# Redesigning a nanobody against an Actinomycetota protein

The target is an unannotated protein from an Actinomycetota bacterium, possibly a single domain of it: MRFGCDGRDAATIYFDLHQRTLRHELYFLPAPEDQARKAELAIWVLQRNHDLYGTRFSMGPEGDIYLTGRLALEHLTVGELDRIIGVLYEVVERWFGAAVKIAYGPRT

The starting nanobody, numbered sequentially like the target: QVQLQESGGGLVQPGGSLRLSCTASESLSSIYVVGWYRQISGKERELVARIFIDDGATDYSDSVKGRFTITRDNTKNTVYLQMNSLKRGDTAVYYCNALGLRGILPLNIWGQGTQVTVSS

Predicted starting complex, target first:
Amino acid sequence: MRFGCDGRDAATIYFDLHQRTLRHELYFLPAPEDQARKAELAIWVLQRNHDLYGTRFSMGPEGDIYLTGRLALEHLTVGELDRIIGVLYEVVERWFGAAVKIAYGPRT
Amino acid sequence: QVQLQESGGGLVQPGGSLRLSCTASESLSSIYVVGWYRQISGKERELVARIFIDDGATDYSDSVKGRFTITRDNTKNTVYLQMNSLKRGDTAVYYCNALGLRGILPLNIWGQGTQVTVSS
């Protein structure tokens, strides 16, 4: 089962029921074209994950970056769902611009 | 919902010029970077040029450097691609792409494309 926060648009937070968990996924950033840039971005998001709570950066099979996580259904409450959404917004607000510069910034 | 509208494609002779426009349905203030990509028939989509909306920094593929110029007009929510000294190898569908935020949700938005054909 999958729920989106917005219909046909470019940005949606998806919630998905799987194996007694609620999985969330937010598309964050497309893979850059350059392999060295992909590697740099991958390392950078891993370093951000060290201090994240409630979500994490994940890389899809083509290199696109997502924010994902899982919550056991026995712990699911309206308050916990609201906190997950809030963390996603905080991470995007704090880190999206920096990630864009790493992935696509001009060469010096 | 942000949408991108491309325009300015068409038929042109080798050596000619065209200017492509990419107009956003909303202010560019929420957009971080706009890029022009092209798809030559039978090939994968490739980057042509990119511009950062905040500081105007640009980047170009090697195949177009010195011939193409990307610019922005934030008052018209528009990014332009000036294409000079066009070659038959520039024939492609050209797509505009924007990366930004709607509120604080990431956006990856593509236009529908505009055909550029260089032929005599």

All structures and binding outcomes here are predictions from computer models of the two proteins together, not measurements.

1. Y32K + R50S underperformed the starting design in silico. In the nanobody's CDR1, Y32 had rested against target F96 and G97, whereas lysine only grazed that helix. In CDR2, R50 had formed a salt bridge with target E33 and leaned on target Y104. Serine, short and uncharged, gave up the bridge and hardly reached the ring. Framework Y37 also lost its hydrogen bond to E33, and a new one from the binder's L47 backbone apparently did not compensate.

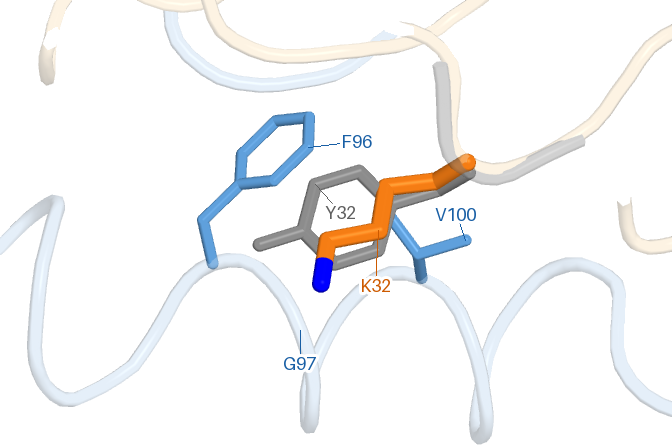
Y32K beside target F96, G97 and V100, with the old side chain in gray, the new one in orange and the target's residues in blue. In every panel, a dashed line is a polar contact in that particular model; the description keeps to bonds found in a majority of the models.

2. F52L + P106A came out ahead in the prediction and became the current lead. The contacts offer no easy explanation, since both new side chains touched less. CDR2's L52 only skimmed target V100, K101 and Y104 through P106, where phenylalanine had lain. CDR3's A106 left the proline's hydrophobic partners, target L26, F28, V92 and F96, for Y27. The nanobody also repositioned, bringing its Y32 against target V100 and its V33 against target Y104, so the benefit may have come from the overall fit.

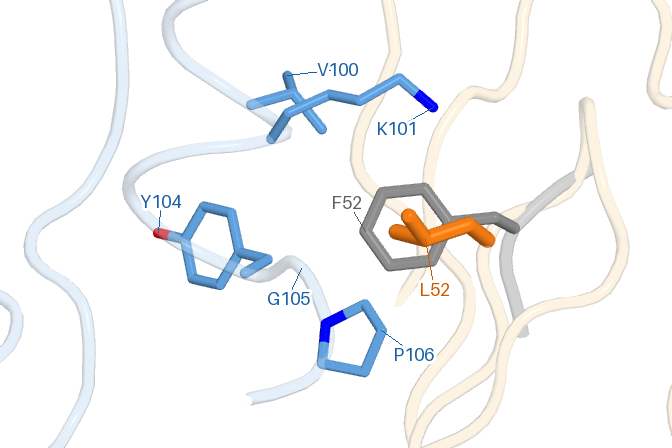
F52L with target V100, K101, Y104, G105 and P106.

3. R50K + I104V was far less likely to bind, by the model. I104 in the lead's CDR3 sat in a hydrophobic pocket formed by target I13, L26, L88, Y89 and V92. Valine, one carbon smaller, picked up T12 but lost I13 and L88. Lysine at binder position 50 kept the salt bridge to target E33, although the binder's Y37 let go of that glutamate. An underfilled pocket and a disturbed polar network are both plausible causes.

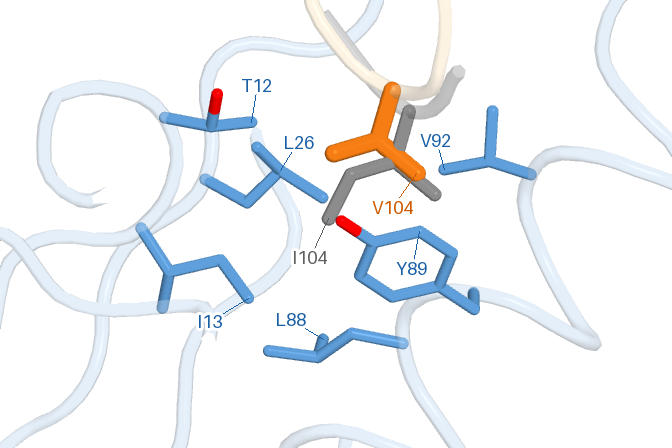
I104V with target T12, I13, L26, L88, Y89 and V92.

4. L99V + G103L finished about level with the current lead in the prediction and was not kept. In CDR3, L99 had spanned target P30 and Y104, while the shorter valine reached only P30. Leucine at binder position 103 gained a contact with target Y89, where glycine had merely brushed V92. The loss and gain may have cancelled, or neither may have mattered much.

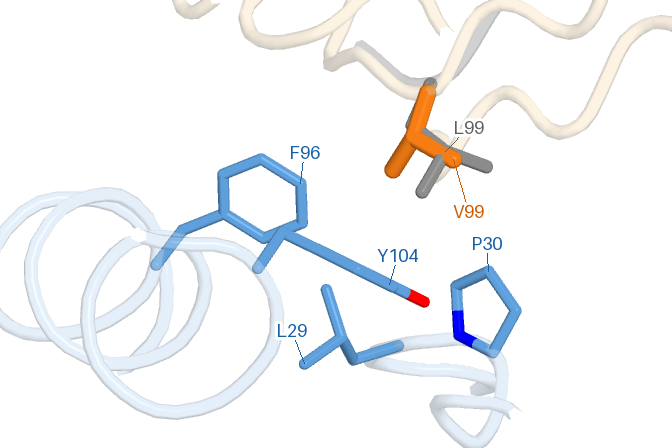
L99V with target L29, P30, F96 and Y104.

5. Y32F + N108W was expected to hurt binding. The contacts do not show why. Phenylalanine kept the tyrosine's partners, target F96, G97 and V100. Tryptophan in CDR3 settled against target P30 and Y104, improving on asparagine's faint contact with Y27 and P30. Either the missing hydroxyl or the added bulk could have carried a cost.

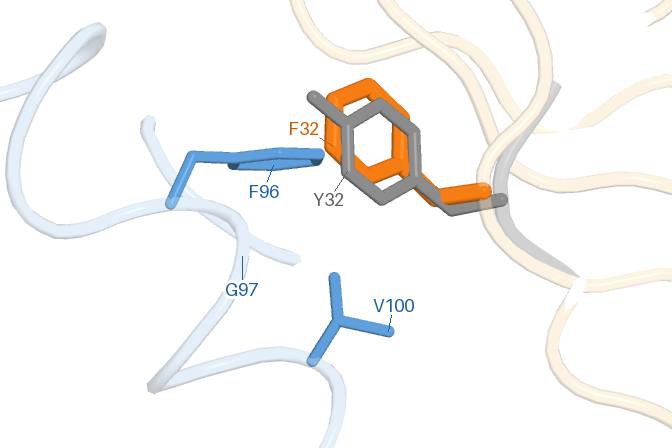
Y32F with target F96, G97 and V100.

6. Y32V + V33D fell far behind the current lead in silico, and the model could not place it on the target with confidence. In the lead, these CDR1 neighbors covered target F96, G97, V100 and Y104. Removing an aromatic ring and adding a charge beside it probably suited that largely nonpolar surface poorly.

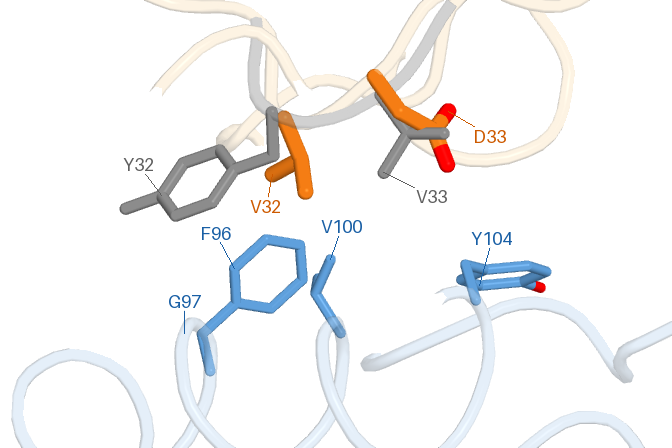
Y32V + V33D laid onto the lead's pose, with target F96, G97, V100 and Y104.

7. L99T + R102Y underperformed by a wide margin in silico. Threonine in CDR3 held on to target P30 but lost Y104, while neither residue at binder position 102 made a steady contact. Valine had lost the same Y104 contact in mutant 4 with no net penalty, so shortening alone is a weak explanation. Threonine's hydroxyl may have been unwelcome in a nonpolar spot, or the tyrosine may have affected the loop indirectly.

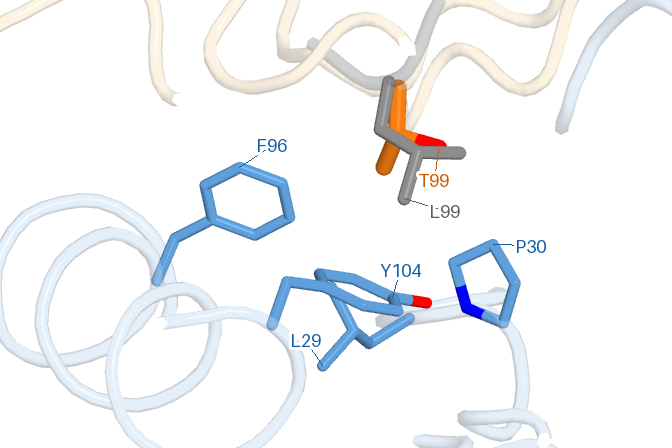
L99T with target L29, P30, F96 and Y104.

8. Y32R + D59F + L99I + I104T came out far behind in the prediction. The binder's T104 hydrogen-bonded to the backbone of target A11 and still touched Y89 and V92, but it abandoned I13, L26 and L88. In CDR2, F59 gave up the aspartate's salt bridge to target R37, and D54 lost its bridge to target K101. The binder's R32 lost target G97, while I99 kept the leucine's partners. Weaker pocket filling and lost charge pairs could both have contributed.

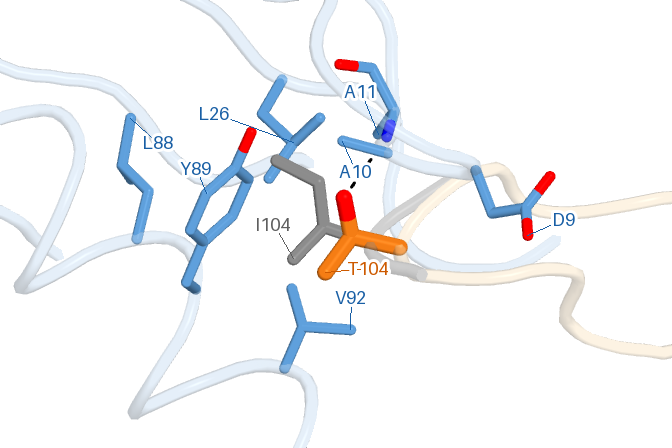
I104T with target D9, A10, A11, L26, L88, Y89 and V92.

9. Y32W + V34M + A57G + L105S outperformed the current lead in silico and replaced it. In CDR3, L105 had lain against target A10 and A11. With the nanobody sitting differently, serine touched target T12 and hydrogen-bonded to the backbone of target Y27. The binder's A106 also formed a backbone-to-backbone hydrogen bond with Y27, tying the loop to a target strand. Elsewhere, the binder's W32 kept a ring against target F96 and G97, G57 eased away from target P106, and M34 made no steady contact. The strand pairing is an appealing explanation, but no single change can be credited.

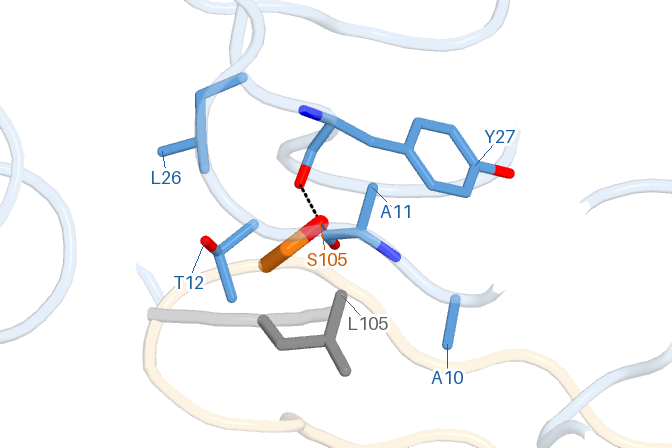
L105S with target A10, A11, T12, L26 and Y27.

10. I104L + S105I was less likely to bind than the new lead, by the model. Leucine touched the same pocket residues as isoleucine had. The binder's I105, however, has no hydroxyl, and it lost serine's hydrogen bond to target Y27 and only skirted target R8 and A10. As the binding position moved, the binder's R50 also lost a hydrogen bond to the backbone of target Y104. The contacts point more toward position 105, though leucine's different branching may have mattered.

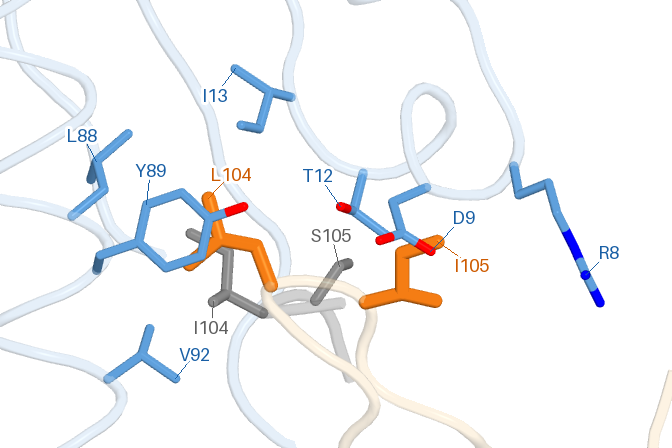
I104L + S105I with target R8, D9, T12, I13, L88, Y89 and V92.

11. L101F + I104T was expected to hurt binding badly. In CDR3, phenylalanine added target L26 and F28 to the leucine's contacts with V92 and F96. Threonine gained a backbone hydrogen bond to target T12 but kept only I13 and Y89 in the pocket. The nanobody moved, and its S105 lost the bond to target Y27. As in mutant 8, a small polar residue seemed a poor substitute for I104, though the larger ring may also have displaced the loop.

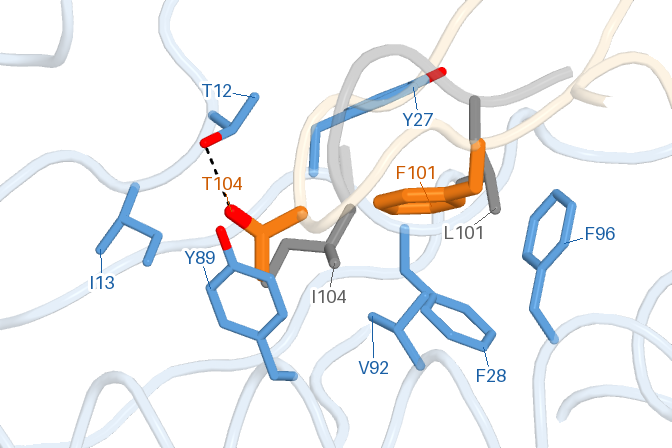
I104T + L101F with target T12, I13, Y27, F28, Y89, V92 and F96.

12. D54Y + S105D landed far behind the current lead in the prediction. The binder's D105 hydrogen-bonded to target T12 and its backbone, but both S105's bond to target Y27 and A106's pairing with it disappeared. In CDR2, D54 had been in only light contact with target K101, and tyrosine found no steady partner. Bonds to T12 may not have replaced the strand pairing, and removing a negative charge near K101 could have added to the cost.

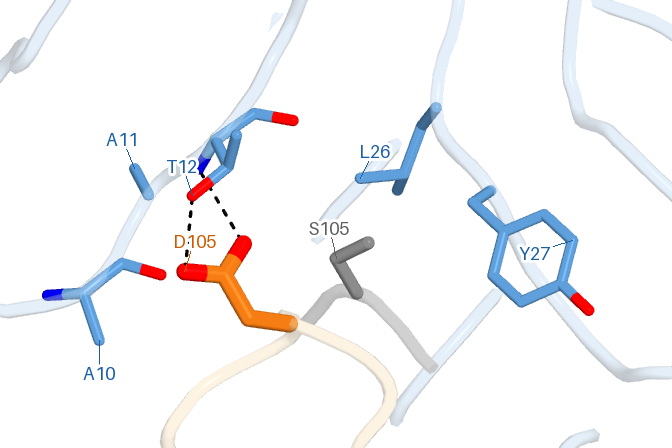
S105D with target A10, A11, T12, L26 and Y27.

13. R50L + D59K strongly underperformed in silico. The binder's L50 still lay against target Y104 but could neither bond to its backbone nor pair with target E33, and framework Y37 lost its hydrogen bond to E33 too. Lysine at binder position 59 found a salt bridge with target D34, but put a positive charge near target R37, the aspartate's former partner. Together, the changes probably spoiled the charge match at this patch.

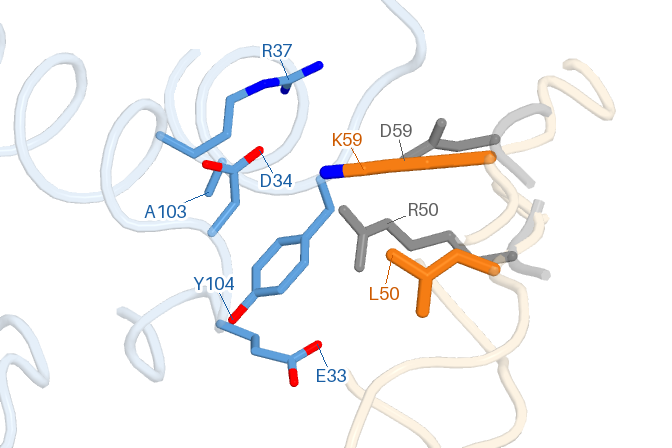
R50L + D59K with target E33, D34, R37, A103 and Y104.

14. W32D + S105L came out behind in the prediction. Aspartate in CDR1 touched target V100 but left F96 and G97, where tryptophan had rested. Leucine in CDR3 barely reached target T12 and lost serine's bond to Y27. The binder's A106 also came unpaired from Y27, and its I104 slipped off target L88. This fits a preference for a ring at 32 and serine at 105, without separating the two.

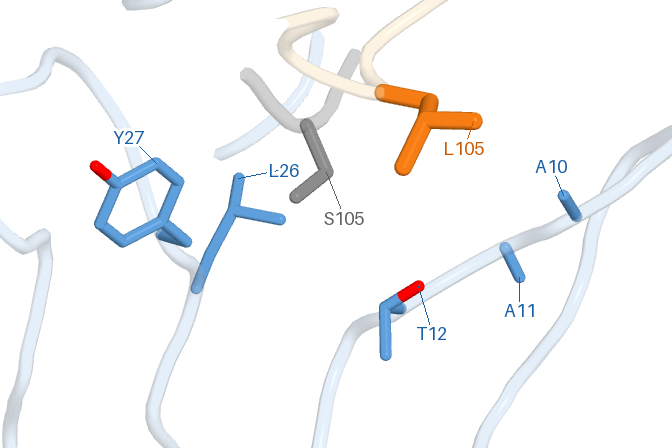
S105L with target A10, A11, T12, L26 and Y27.

15. G100L + N108V was expected to help binding and became the current lead. The direct contacts explain little: in CDR3, L100 had no steady partner where glycine had grazed target F96, and V108 touched target P30 just as asparagine had. Valine may suit the nonpolar proline ring better, or leucine may restrain the loop. Farther away, the binder's Y37 settled against target E33, and its L52 traded target P106 for K101 and Y104.

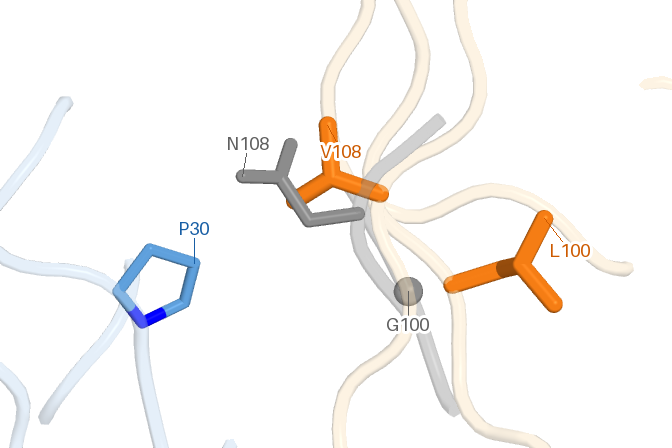
G100L + N108V with target P30.

16. R50L + D55Y was far less likely to bind, by the model, which found no reliable placement for it. In the lead, these CDR2 residues formed salt bridges, R50 with target E33 and D55 with target K101. Neither replacement carries a charge, so the mutant presumably lost both anchors.

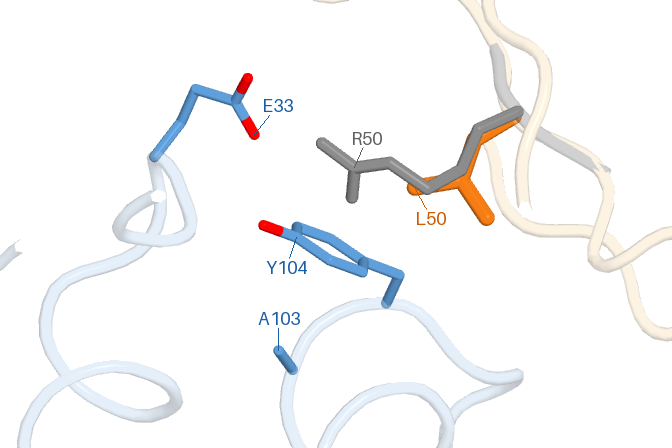
R50L laid onto the lead's pose, with target E33, A103 and Y104.

17. D59Q + R102Q performed about the same as the current lead in silico and was not carried forward. The binder's Q59 stayed against target R37 without the salt bridge. Its Q102 only brushed target T12, where arginine had touched both A10 and T12. This suggests that neither charge was essential when a polar side chain took its place.

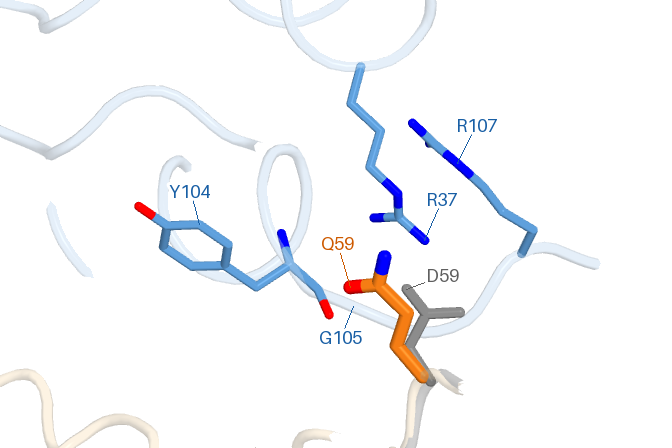
D59Q with target R37, Y104, G105 and R107.

The best design overall was mutant 15, which came out far ahead of the start in the prediction and had a confidently modeled interface. It carried Y32W + V34M + F52L + A57G + G100L + L105S + P106A + N108V.

Its sequence: QVQLQESGGGLVQPGGSLRLSCTASESLSSIWVMGWYRQISGKERELVARILIDDGGTDYSDSVKGRFTITRDNTKNTVYLQMNSLKRGDTAVYYCNALLLRGISALVIWGQGTQVTVSS

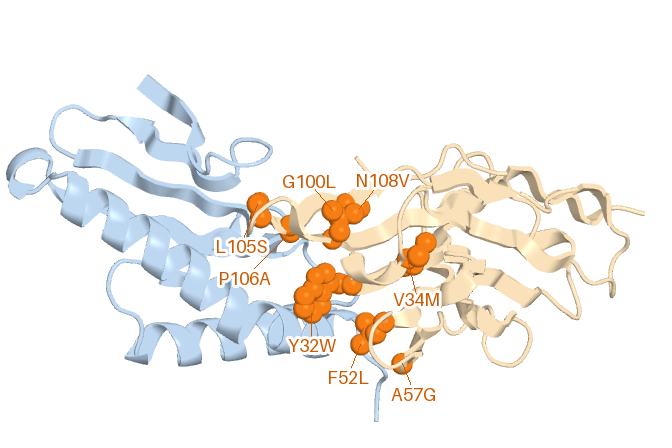
The final complex, with the target in pale blue, the binder in pale orange and the side chains that differ from the start as orange spheres.

Because every mutant combined changes, the preferences at individual positions are inferences. In CDR3, the predictions favor isoleucine at 104 to fill the target's pocket of I13, L26, L88, Y89 and V92, with L101 alongside on target V92 and F96. They favor serine at 105 and alanine at 106, which hydrogen-bond to the backbone of target Y27, and modest nonpolar side chains at 99 and 108 against target P30.

In the other loops, the predictions favor tryptophan or tyrosine at 32 over target F96 and G97, with nonpolar V33 and L52 around target Y104. They also favor matched charges: R50, supported by framework Y37, for target E33, and D54 and D55 for target K101. Binder positions 59 and 102 appear to tolerate glutamine.

The designs that the predictions disfavor had a smaller or polar residue at 104, a bulky or acidic one at 105, a nonaromatic one at 32, a positive charge at 59 facing target R37, or a replacement for R50, even lysine.